# Designing a nanobody against an HMA domain-containing protein, one mutation at a time

The target is an HMA domain-containing protein from Aequorivita, and the sequence shown may be one domain of it.

Target sequence: MFELTTLDLNQTTTLNQQVLVFGSNIDTQLKETVVKVLLQDLPGVTDISVDRDNWERILRLECNPEVPSDLVVAKVRSIGFKCYELVG

The starting binder is a nanobody of 120 residues, numbered here sequentially from its first residue, as is the target.

Starting design: QVQLQESGGGSVQAGGSLRLSCVASGSISRMLLVDWYRQAPGKQRELVAGILFNGKTYYGDFVKGRFTISRDNAKNTVYLQMDSLKPEDTAVYYCAALVSRGGEVQGVYWGHGTQVTVSS

The predicted pose of the binder on its target:
């Protein structure tokens, strides 16, 4: 059994959170763990979740508006995952 | 094809030490995450330790500082140093790995296991 502790980062700046949403191939718990660890190092990320039941394996970030979606895509791809932004 | 092979198991007296190795082969670009699990007869498999691509580690609660996981990326090898062994550490130890090949993430691979026996 693998136990994860969610990192809870308190922000000291004025809140204007955005939500970034990406399609991915994160379809197992181990893949989710790896991607969460990768992205928790990005400044301004406050929440990371994956909906592995969704056919697009939705990766969802809550973060500062300053976090570029292209940066997230590049980092996730850099370790071998598929990632593309889902824009409305 | 990716294969994982454990080694370093054996018999030791209580209080002794063993070092397990998990070697990954088969055109691997990167080991993204490697876990050690153990399973004793009649018990469920349980997490012993894990190590991620960035060097971060985590351990099962029962380890209590007695085991240390480490990796050698050049050899695609992960080690589990087990110190202060107790009879209750007797189990088959397995490694499992999430790897990438050709820059693309793959599924999880499992080794065949190595027996650790600790005599009182």
């Amino acid at each position: 059994m693998f136990e994860l502790t969610t990192l809870d980062l308190n922000q000291t700046t004025t809140l204007n959170q955005q939500v970034l949403v990406f399609g991915s191939n994160i379809d197992t718990q181990l893949k989710e763990t790896v991607v969460k660890v990768l992205l928790q190092d990005l400044p301004g990320v406050t929440d990371i979740s994956v909906d592995r039941d969704n056919w697009e394996r939705i990766l969802r970030l809550e973060c500062n508006p300053e976090v570029p979606s292209d940066l997230v895509v590049a980092k996730v791809r850099s370790i071998g995952f598929k990632c593309y932004e889902l824009v409305g | 094809q990716v294969q994982l092979q454990e080694s370093g198991g054996g018999s030791v007296q209580a209080g002794g030490s063993l070092r397990l190795s998990c070697v990954a082969s088969g055109s691997i670009s990167r080991m993204l995450l490697v876990d050690w699990y153990r399973q004793a007869p009649g018990k469920q498999r349980e997490l012993v330790a894990g190590i991620l691509f960035n060097g971060k580690t985590y351990y099962g609660d029962f380890v209590k500082g007695r085991f240390t996981i480490s990796r050698d990326n050049a050899k695609n090898t992960v080690y589990l140093q087990m110190d202060s062994l107790k009879p209750e550490d007797t189990a088959v130890y397995y490694c499992a790995a999430l790897v990438s090949r050709g820059g693309e993430v793959q599924g999880v691979y499992w080794g065949h296991g190595t027996q650790v026996t600790v005599s009182s």

Every structure and every outcome below was computed; the changes in binding are predictions, and none was measured in a laboratory.

## L33F

The first variant changed L33, in the nanobody's CDR1, to phenylalanine. In the starting design, which was the first incumbent, L33 sat against L30, T33 and V34 on a helix of the target. The mutation swapped a medium-sized greasy side chain for a larger, flat aromatic one.

Predicted affinity was far lower, and the incumbent stayed as it was. The model could not place this variant on the target with confidence, so there are no new contacts to read. A plausible reason is size: leucine already filled its place against the helix, and a bulkier ring may not have fitted there.

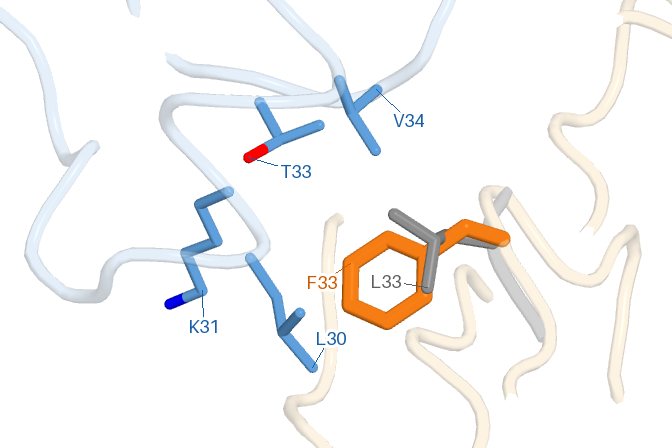
Close-up of L33F, the variant laid onto the earlier design's pose, with the old side chain in gray, the new one in orange and the target's L30, K31, T33 and V34 in blue. The close-ups each come from a single predicted structure, whose polar contacts are dashed; the text counts only contacts that most of the models share.

## Y58F + L98F

This variant carried two mutations. Y58F, in CDR2, removed a hydroxyl group from a side chain that had no lasting contact with the target. L98F, in CDR3, replaced a leucine that lay against L30 and the greasy part of K31, both on the target's helix.

The pair was computed to be strongly unfavorable, so neither mutation was kept. Again the model gave no trustworthy placement. L98 was the one in contact with the target, which makes the added bulk at 98 a natural suspect, but the two changes were made together and the blame cannot be assigned.

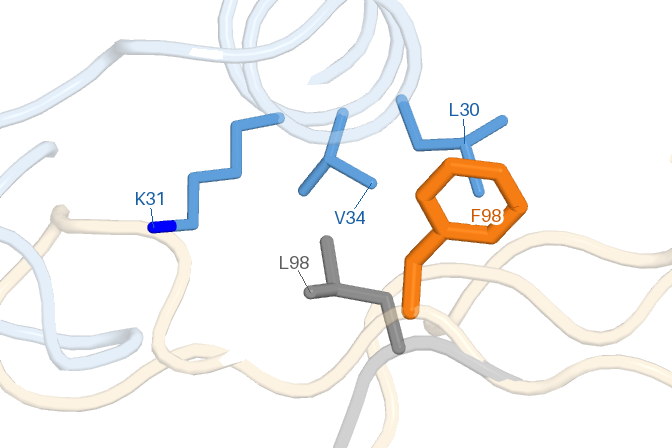
Close-up of L98F, the variant laid onto the earlier design's pose, with the target's L30, K31 and V34.

## V108D

V108, late in CDR3, touched the target's L30 and nothing else. The mutation put a negatively charged aspartate in place of this small greasy residue, next to the point where a target loop, including T28, leads into the helix.

Predicted binding was improved, and V108D was carried forward into a new incumbent. D108 formed a hydrogen bond to the target's T28 while still resting against T28 and L30. The likely gain is a polar partner for a polar residue, which valine could not offer. The rest of the interface moved too: the binder's Y37 now met L30 and Y58 met T33 and V37, while L32 and F53 let go of V34, and F53 of L38 as well.

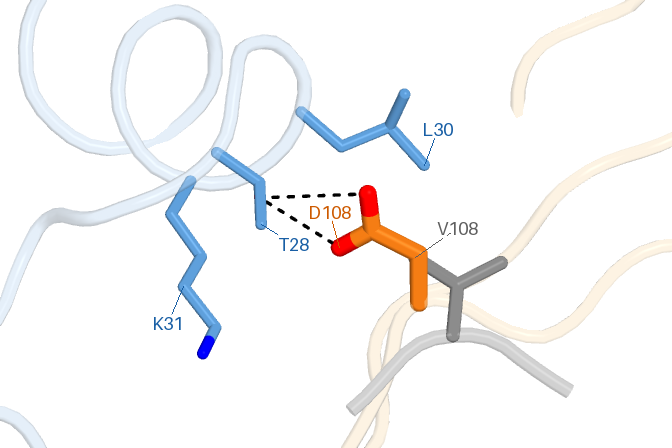
Close-up of V108D, with the target's T28, L30 and K31.

## D35Y

D35 is in CDR1 and made only marginal contact with the target's L30. The mutation replaced its short, charged side chain with a large aromatic one.

The variant was expected to reduce affinity by a large margin, and D35 was retained. Yet Y35 did settle against L30, and F53 gained V34 and L38. In exchange, Y37 lost L30, F53 lost I79, and K56 lost its packing on V37. This trade does not account for so large a drop. The bulk of tyrosine may have disturbed its surroundings, but the contacts alone do not show it.

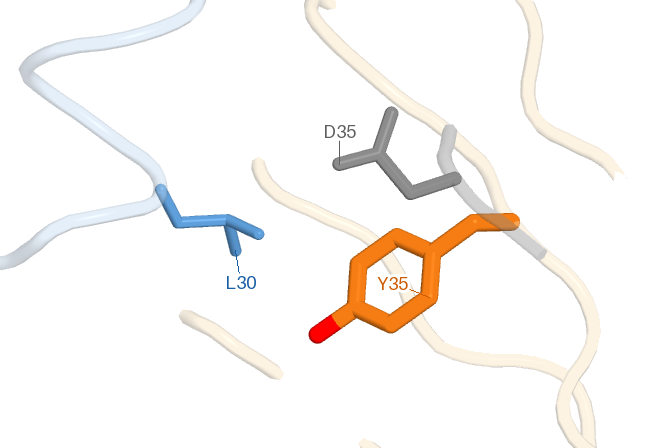
Close-up of D35Y, with the target's L30.

## Y58T

In the incumbent, Y58 of CDR2 lay against T33 and V37 on the target's helix. The mutation to threonine kept a hydroxyl group but discarded the aromatic ring.

Predicted binding was essentially unchanged, so the incumbent kept its tyrosine. T58 had no lasting contact with the target. The salt bridge between the binder's K56 and the target's D41 also disappeared, as did the contact of L98 with L30, and F53 left I79. On the other side of the ledger, L32 reached V34, and F53 reached V34 and L38. These greasy contacts may have made up for what was lost.

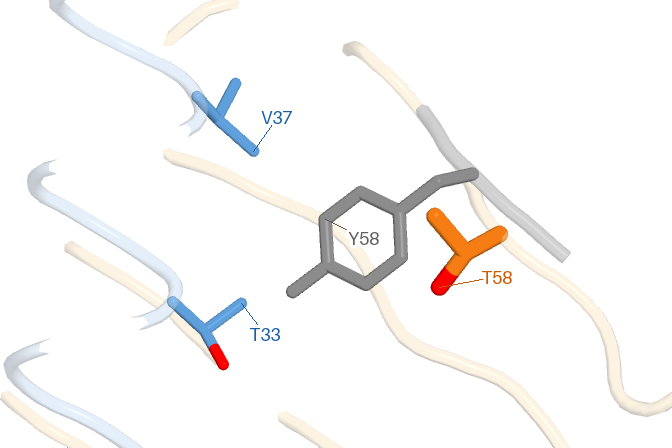
Close-up of Y58T, with the target's T33 and V37.

## D108H

Position 108 came up again, this time as aspartate to histidine. D108 held a hydrogen bond to the target's T28 and packed on T28 and L30. Histidine is also polar, but it is larger and lacks aspartate's negative charge.

Predicted affinity was far lower, and D108 remained. The whole binding pose shifted, and H108 kept only its contact with L30. The hydrogen bond to T28 was gone, along with the contacts Y37 and Y58 had made with the helix. Being polar was evidently not enough here; the smaller, charged side chain seems to suit this spot better.

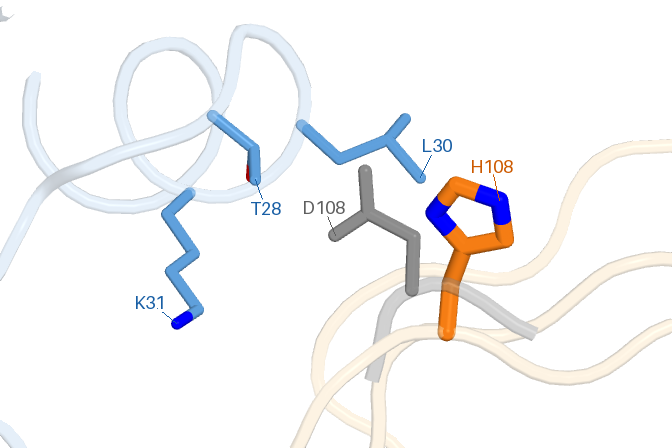
Close-up of D108H, with the target's T28, L30 and K31.

## D35Q

Here the CDR1 residue D35, with its slight contact to L30, became glutamine. This removed the charge but kept the side chain polar and only modestly longer.

The computed change was negligible, and the incumbent was left alone. Q35 packed on L30 and V105 gained K31, while Y37 lost L30 and Y58 lost V37. Since Q35 was tolerated, losing the negative charge is unlikely to be what hurt D35Y. The size of tyrosine is the more probable cause.

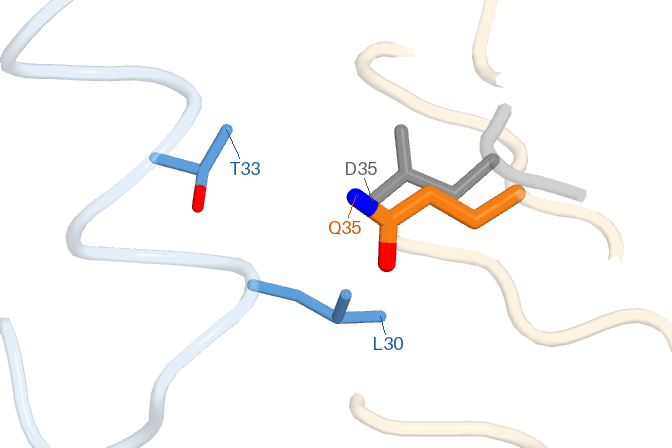
Close-up of D35Q, with the target's L30 and T33.

## L33D

L33 still sat in CDR1 against the target's L30, T33 and V34. This mutation exchanged its greasy side chain for a charged one.

The result was computed to be highly unfavorable, and L33 stayed. No reliable placement emerged, so the new contacts are unknown. The chemistry offers a simple reason: a negative charge pays a price when pressed against leucine and valine, which give it nothing to bond with.

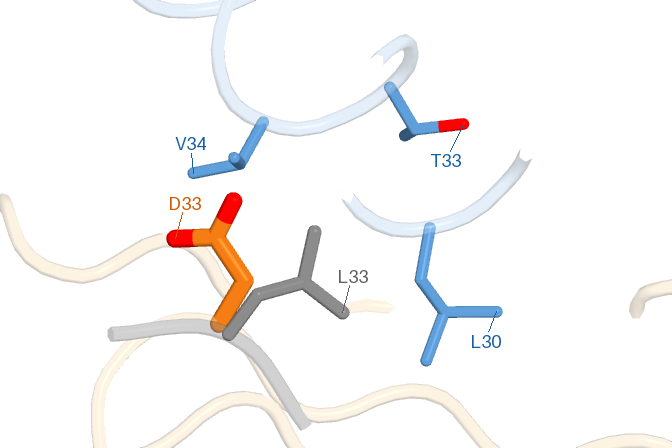
Close-up of L33D, the variant laid onto the earlier design's pose, with the target's L30, T33 and V34.

## L33F + F53I

Two mutations were combined. L33F returned to the CDR1 leucine packed on L30, T33 and V34. F53I changed a CDR2 phenylalanine, which in the incumbent rested on the target's I79, into a smaller residue without a ring.

Predicted binding was reduced, and neither mutation was adopted. This time the model did place the variant, and F33 kept all three of leucine's contacts. I53, however, had no steady partner. Y37 and Y58 also lost their contacts with L30 and T33, while L52 gained L38. The lost reach at 53 may have contributed, but the pair cannot be untangled.

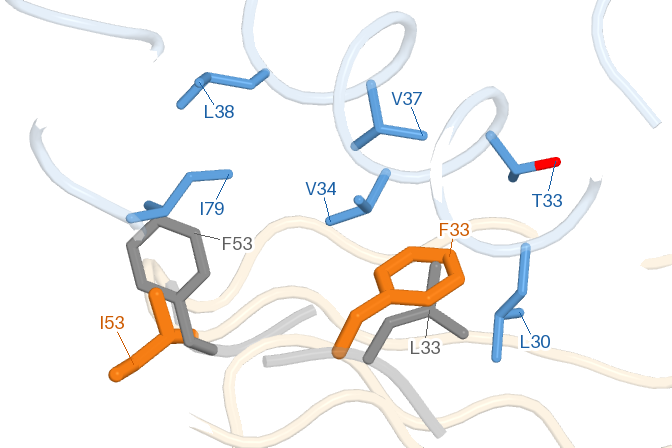
Close-up of L33F + F53I, with the target's L30, T33, V34, V37, L38 and I79.

## D108G

This variant removed the side chain of D108 altogether, and with it the means of making the hydrogen bond to T28 and the packing on T28 and L30.

Predicted affinity fell sharply, so the aspartate was kept. The model found no dependable pose. Glycine has no side chain to bond or pack with, and its flexibility may also have loosened the CDR3 loop.

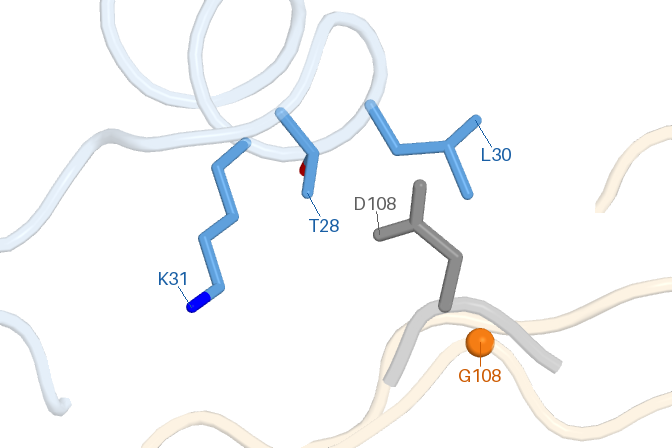
Close-up of D108G, with the target's T28, L30 and K31.

## A96L + G103R

Both mutations fell in CDR3, at residues that only grazed the target. A96L enlarged a small greasy side chain near L30. G103R placed a long, positively charged one near G80, in a target loop.

Predicted binding was about the same, and neither change was taken up. L96 packed on L30, while R103 did no more than glycine had. F53 moved from I79 to V34, V37 and L38, but Y37 lost L30 and K56 lost V37. Gains and losses seem to have roughly cancelled.

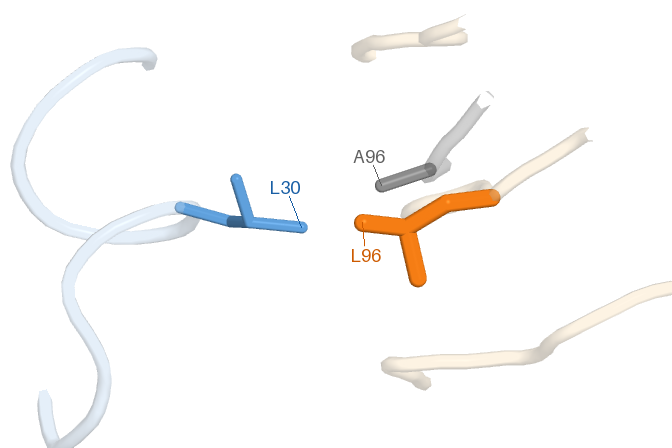
Close-up of A96L, with the target's L30.

## E104H

E104, also in CDR3, brushed against the target's G80. Histidine replaced its negative charge with a ring.

The prediction hardly moved, and E104 was retained. H104 brushed G80 just as lightly. Elsewhere, F53 gained V34 and Y58 lost V37. A residue with so little contact has little to lose, which fits the flat result.

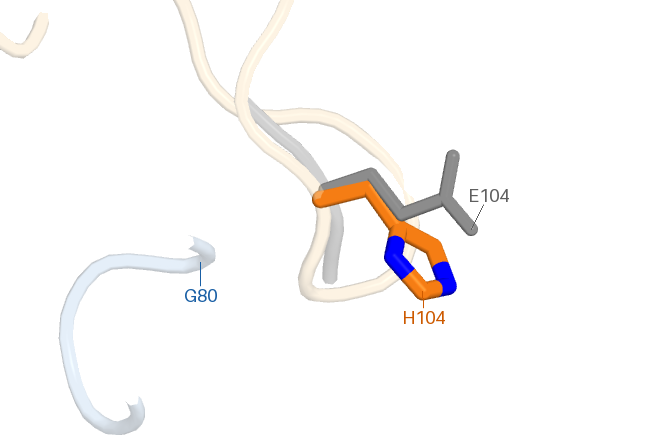
Close-up of E104H, with the target's G80.

## L98I

In the incumbent, the CDR3 residue L98 packed on L30, K31 and V34 of the target's helix. Isoleucine has the same number of atoms and the same greasy character, but it branches closer to the backbone.

The mutation was expected to enhance affinity greatly, and L98I joined V108D in the new incumbent. I98 touched the same three target residues, so its own contacts do not explain the gain. Around it, L32 gained V34, and F53 swapped I79 for V34 and V37; Y37 lost L30 and K56 lost V37. Perhaps the different branching let the neighboring residues settle better on the helix.

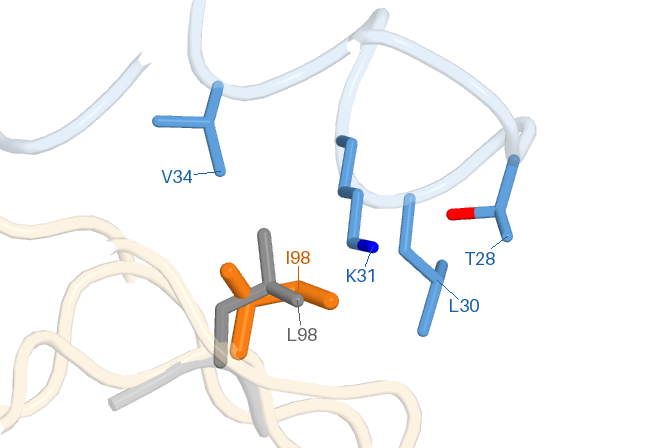
Close-up of L98I, with the target's T28, L30, K31 and V34.

## L52F + Y58R

Both mutations were in CDR2. L52 packed on V34 and V37 of the target's helix, and L52F gave it an aromatic ring. Y58 no longer had a lasting contact in this incumbent, and Y58R turned it into a long, positively charged side chain.

The pair was computed to be favorable, and both mutations were carried forward. F52 packed on T33 and V37, giving up V34, while R58 came only lightly near L30 and T33. L33 lost its contact with T33. The broader ring at 52 is the more visible change at the interface, but no variant separated the two, so the credit stays shared.

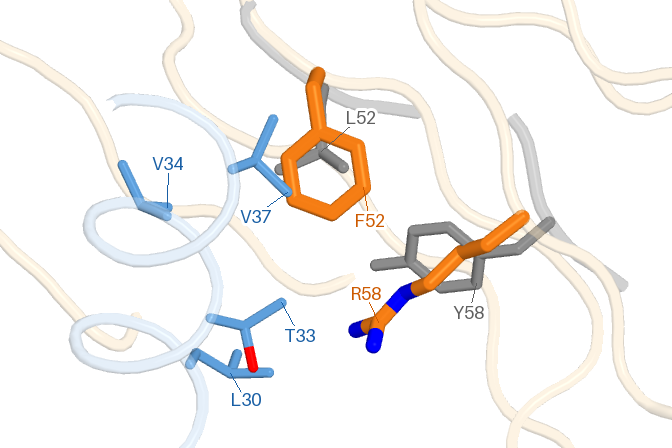
Close-up of L52F + Y58R, with the target's L30, T33, V34 and V37.

## D108G on the updated incumbent

The same mutation was tried again, now with I98, F52 and R58 in place. D108 still held its hydrogen bond to the target's T28 and packed on T28 and L30.

Predicted affinity was lower, and D108 stayed. G108 had no lasting contact with the target, though V105 gained K31. The loss of the aspartate's hydrogen bond and packing is a sufficient explanation.

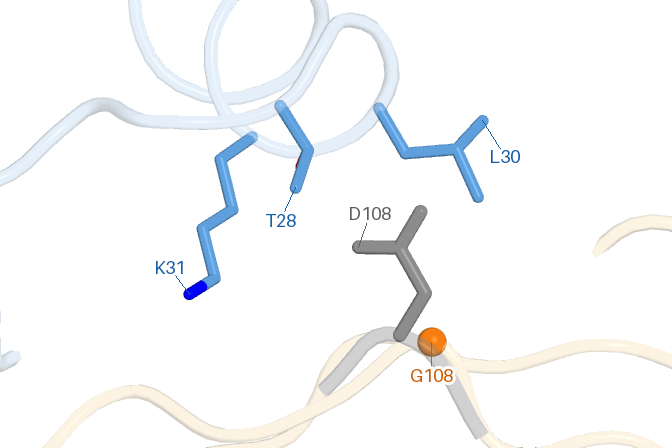
Close-up of D108G on the updated incumbent, with the target's T28, L30 and K31.

## F53K + G103H

F53, in CDR2, now packed on V34, V37 and L38, all greasy residues on the target's helix. F53K replaced its ring with a flexible, positively charged chain. G103H added a ring to the CDR3 glycine that skimmed G80.

Predicted binding was much reduced, and both mutations were dropped. K53 abandoned the three helix residues for I79, while H103 still only skimmed G80. L33 regained T33 and Y37 regained L30. A charged lysine is a poor substitute for an aromatic ring on a greasy surface, which probably mattered, although G103H was never tested alone.

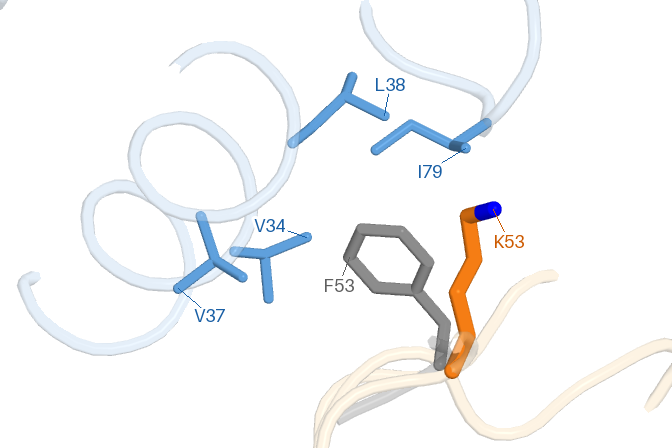
Close-up of F53K, with the target's V34, V37, L38 and I79.

## The final design

The best design carries V108D, L98I, L52F and Y58R, and its predicted binding is far better than that of the starting nanobody.

Final design: QVQLQESGGGSVQAGGSLRLSCVASGSISRMLLVDWYRQAPGKQRELVAGIFFNGKTRYGDFVKGRFTISRDNAKNTVYLQMDSLKPEDTAVYYCAAIVSRGGEVQGDYWGHGTQVTVSS

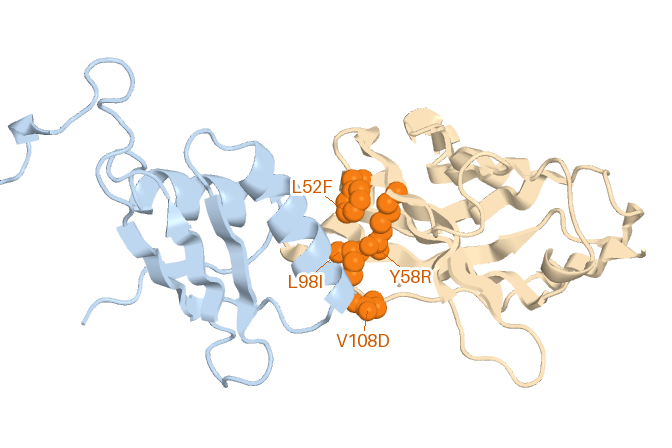
The whole final complex, with the target in pale blue, the binder in pale orange and the side chains that differ from the start as orange spheres.

## What this target wants from a binder

The predictions favor a greasy surface laid along the target's helix, with polar contacts at its edges. In the final model, L32, L33, F52, F53 and I98 of the binder cover L30, T33, V34 and V37, along with L38 and part of K31.

Position 33 favors leucine. Aspartate was heavily penalized, and phenylalanine did poorly both alone and beside F53I. Position 98 favors the branched, greasy isoleucine over leucine; phenylalanine looked bad there, though only in company with Y58F. Position 53 appears to want its aromatic ring, since isoleucine and lysine both came with losses, but each was paired with another change. Phenylalanine at 52 looks promising, with credit shared with R58.

Position 108 gives the most consistent lesson. Next to T28, aspartate was preferred to valine, histidine and glycine, the last on two backgrounds. A short, negatively charged side chain that can hydrogen-bond is the one to keep.

Other positions are more forgiving. Position 35 accepted glutamine but not bulky tyrosine, and 58 tolerated threonine. Changes at 96, 103 and 104 brought no predicted gain, so the edge near G80 seems a poor place to look for improvement through side chains.

Two further features of the final model were never tested by direct mutation: the salt bridge from K56 to the target's D41, and V105, which packs on G80 and F81 and shares a backbone hydrogen bond with G80. They are reasonable to preserve, but their value remains open; the variant with Y58T lost the salt bridge without a predicted penalty.

What to avoid, then, is charge against the middle of the helix, extra bulk at 33 or 35, and anything at 108 that gives up the bond to T28.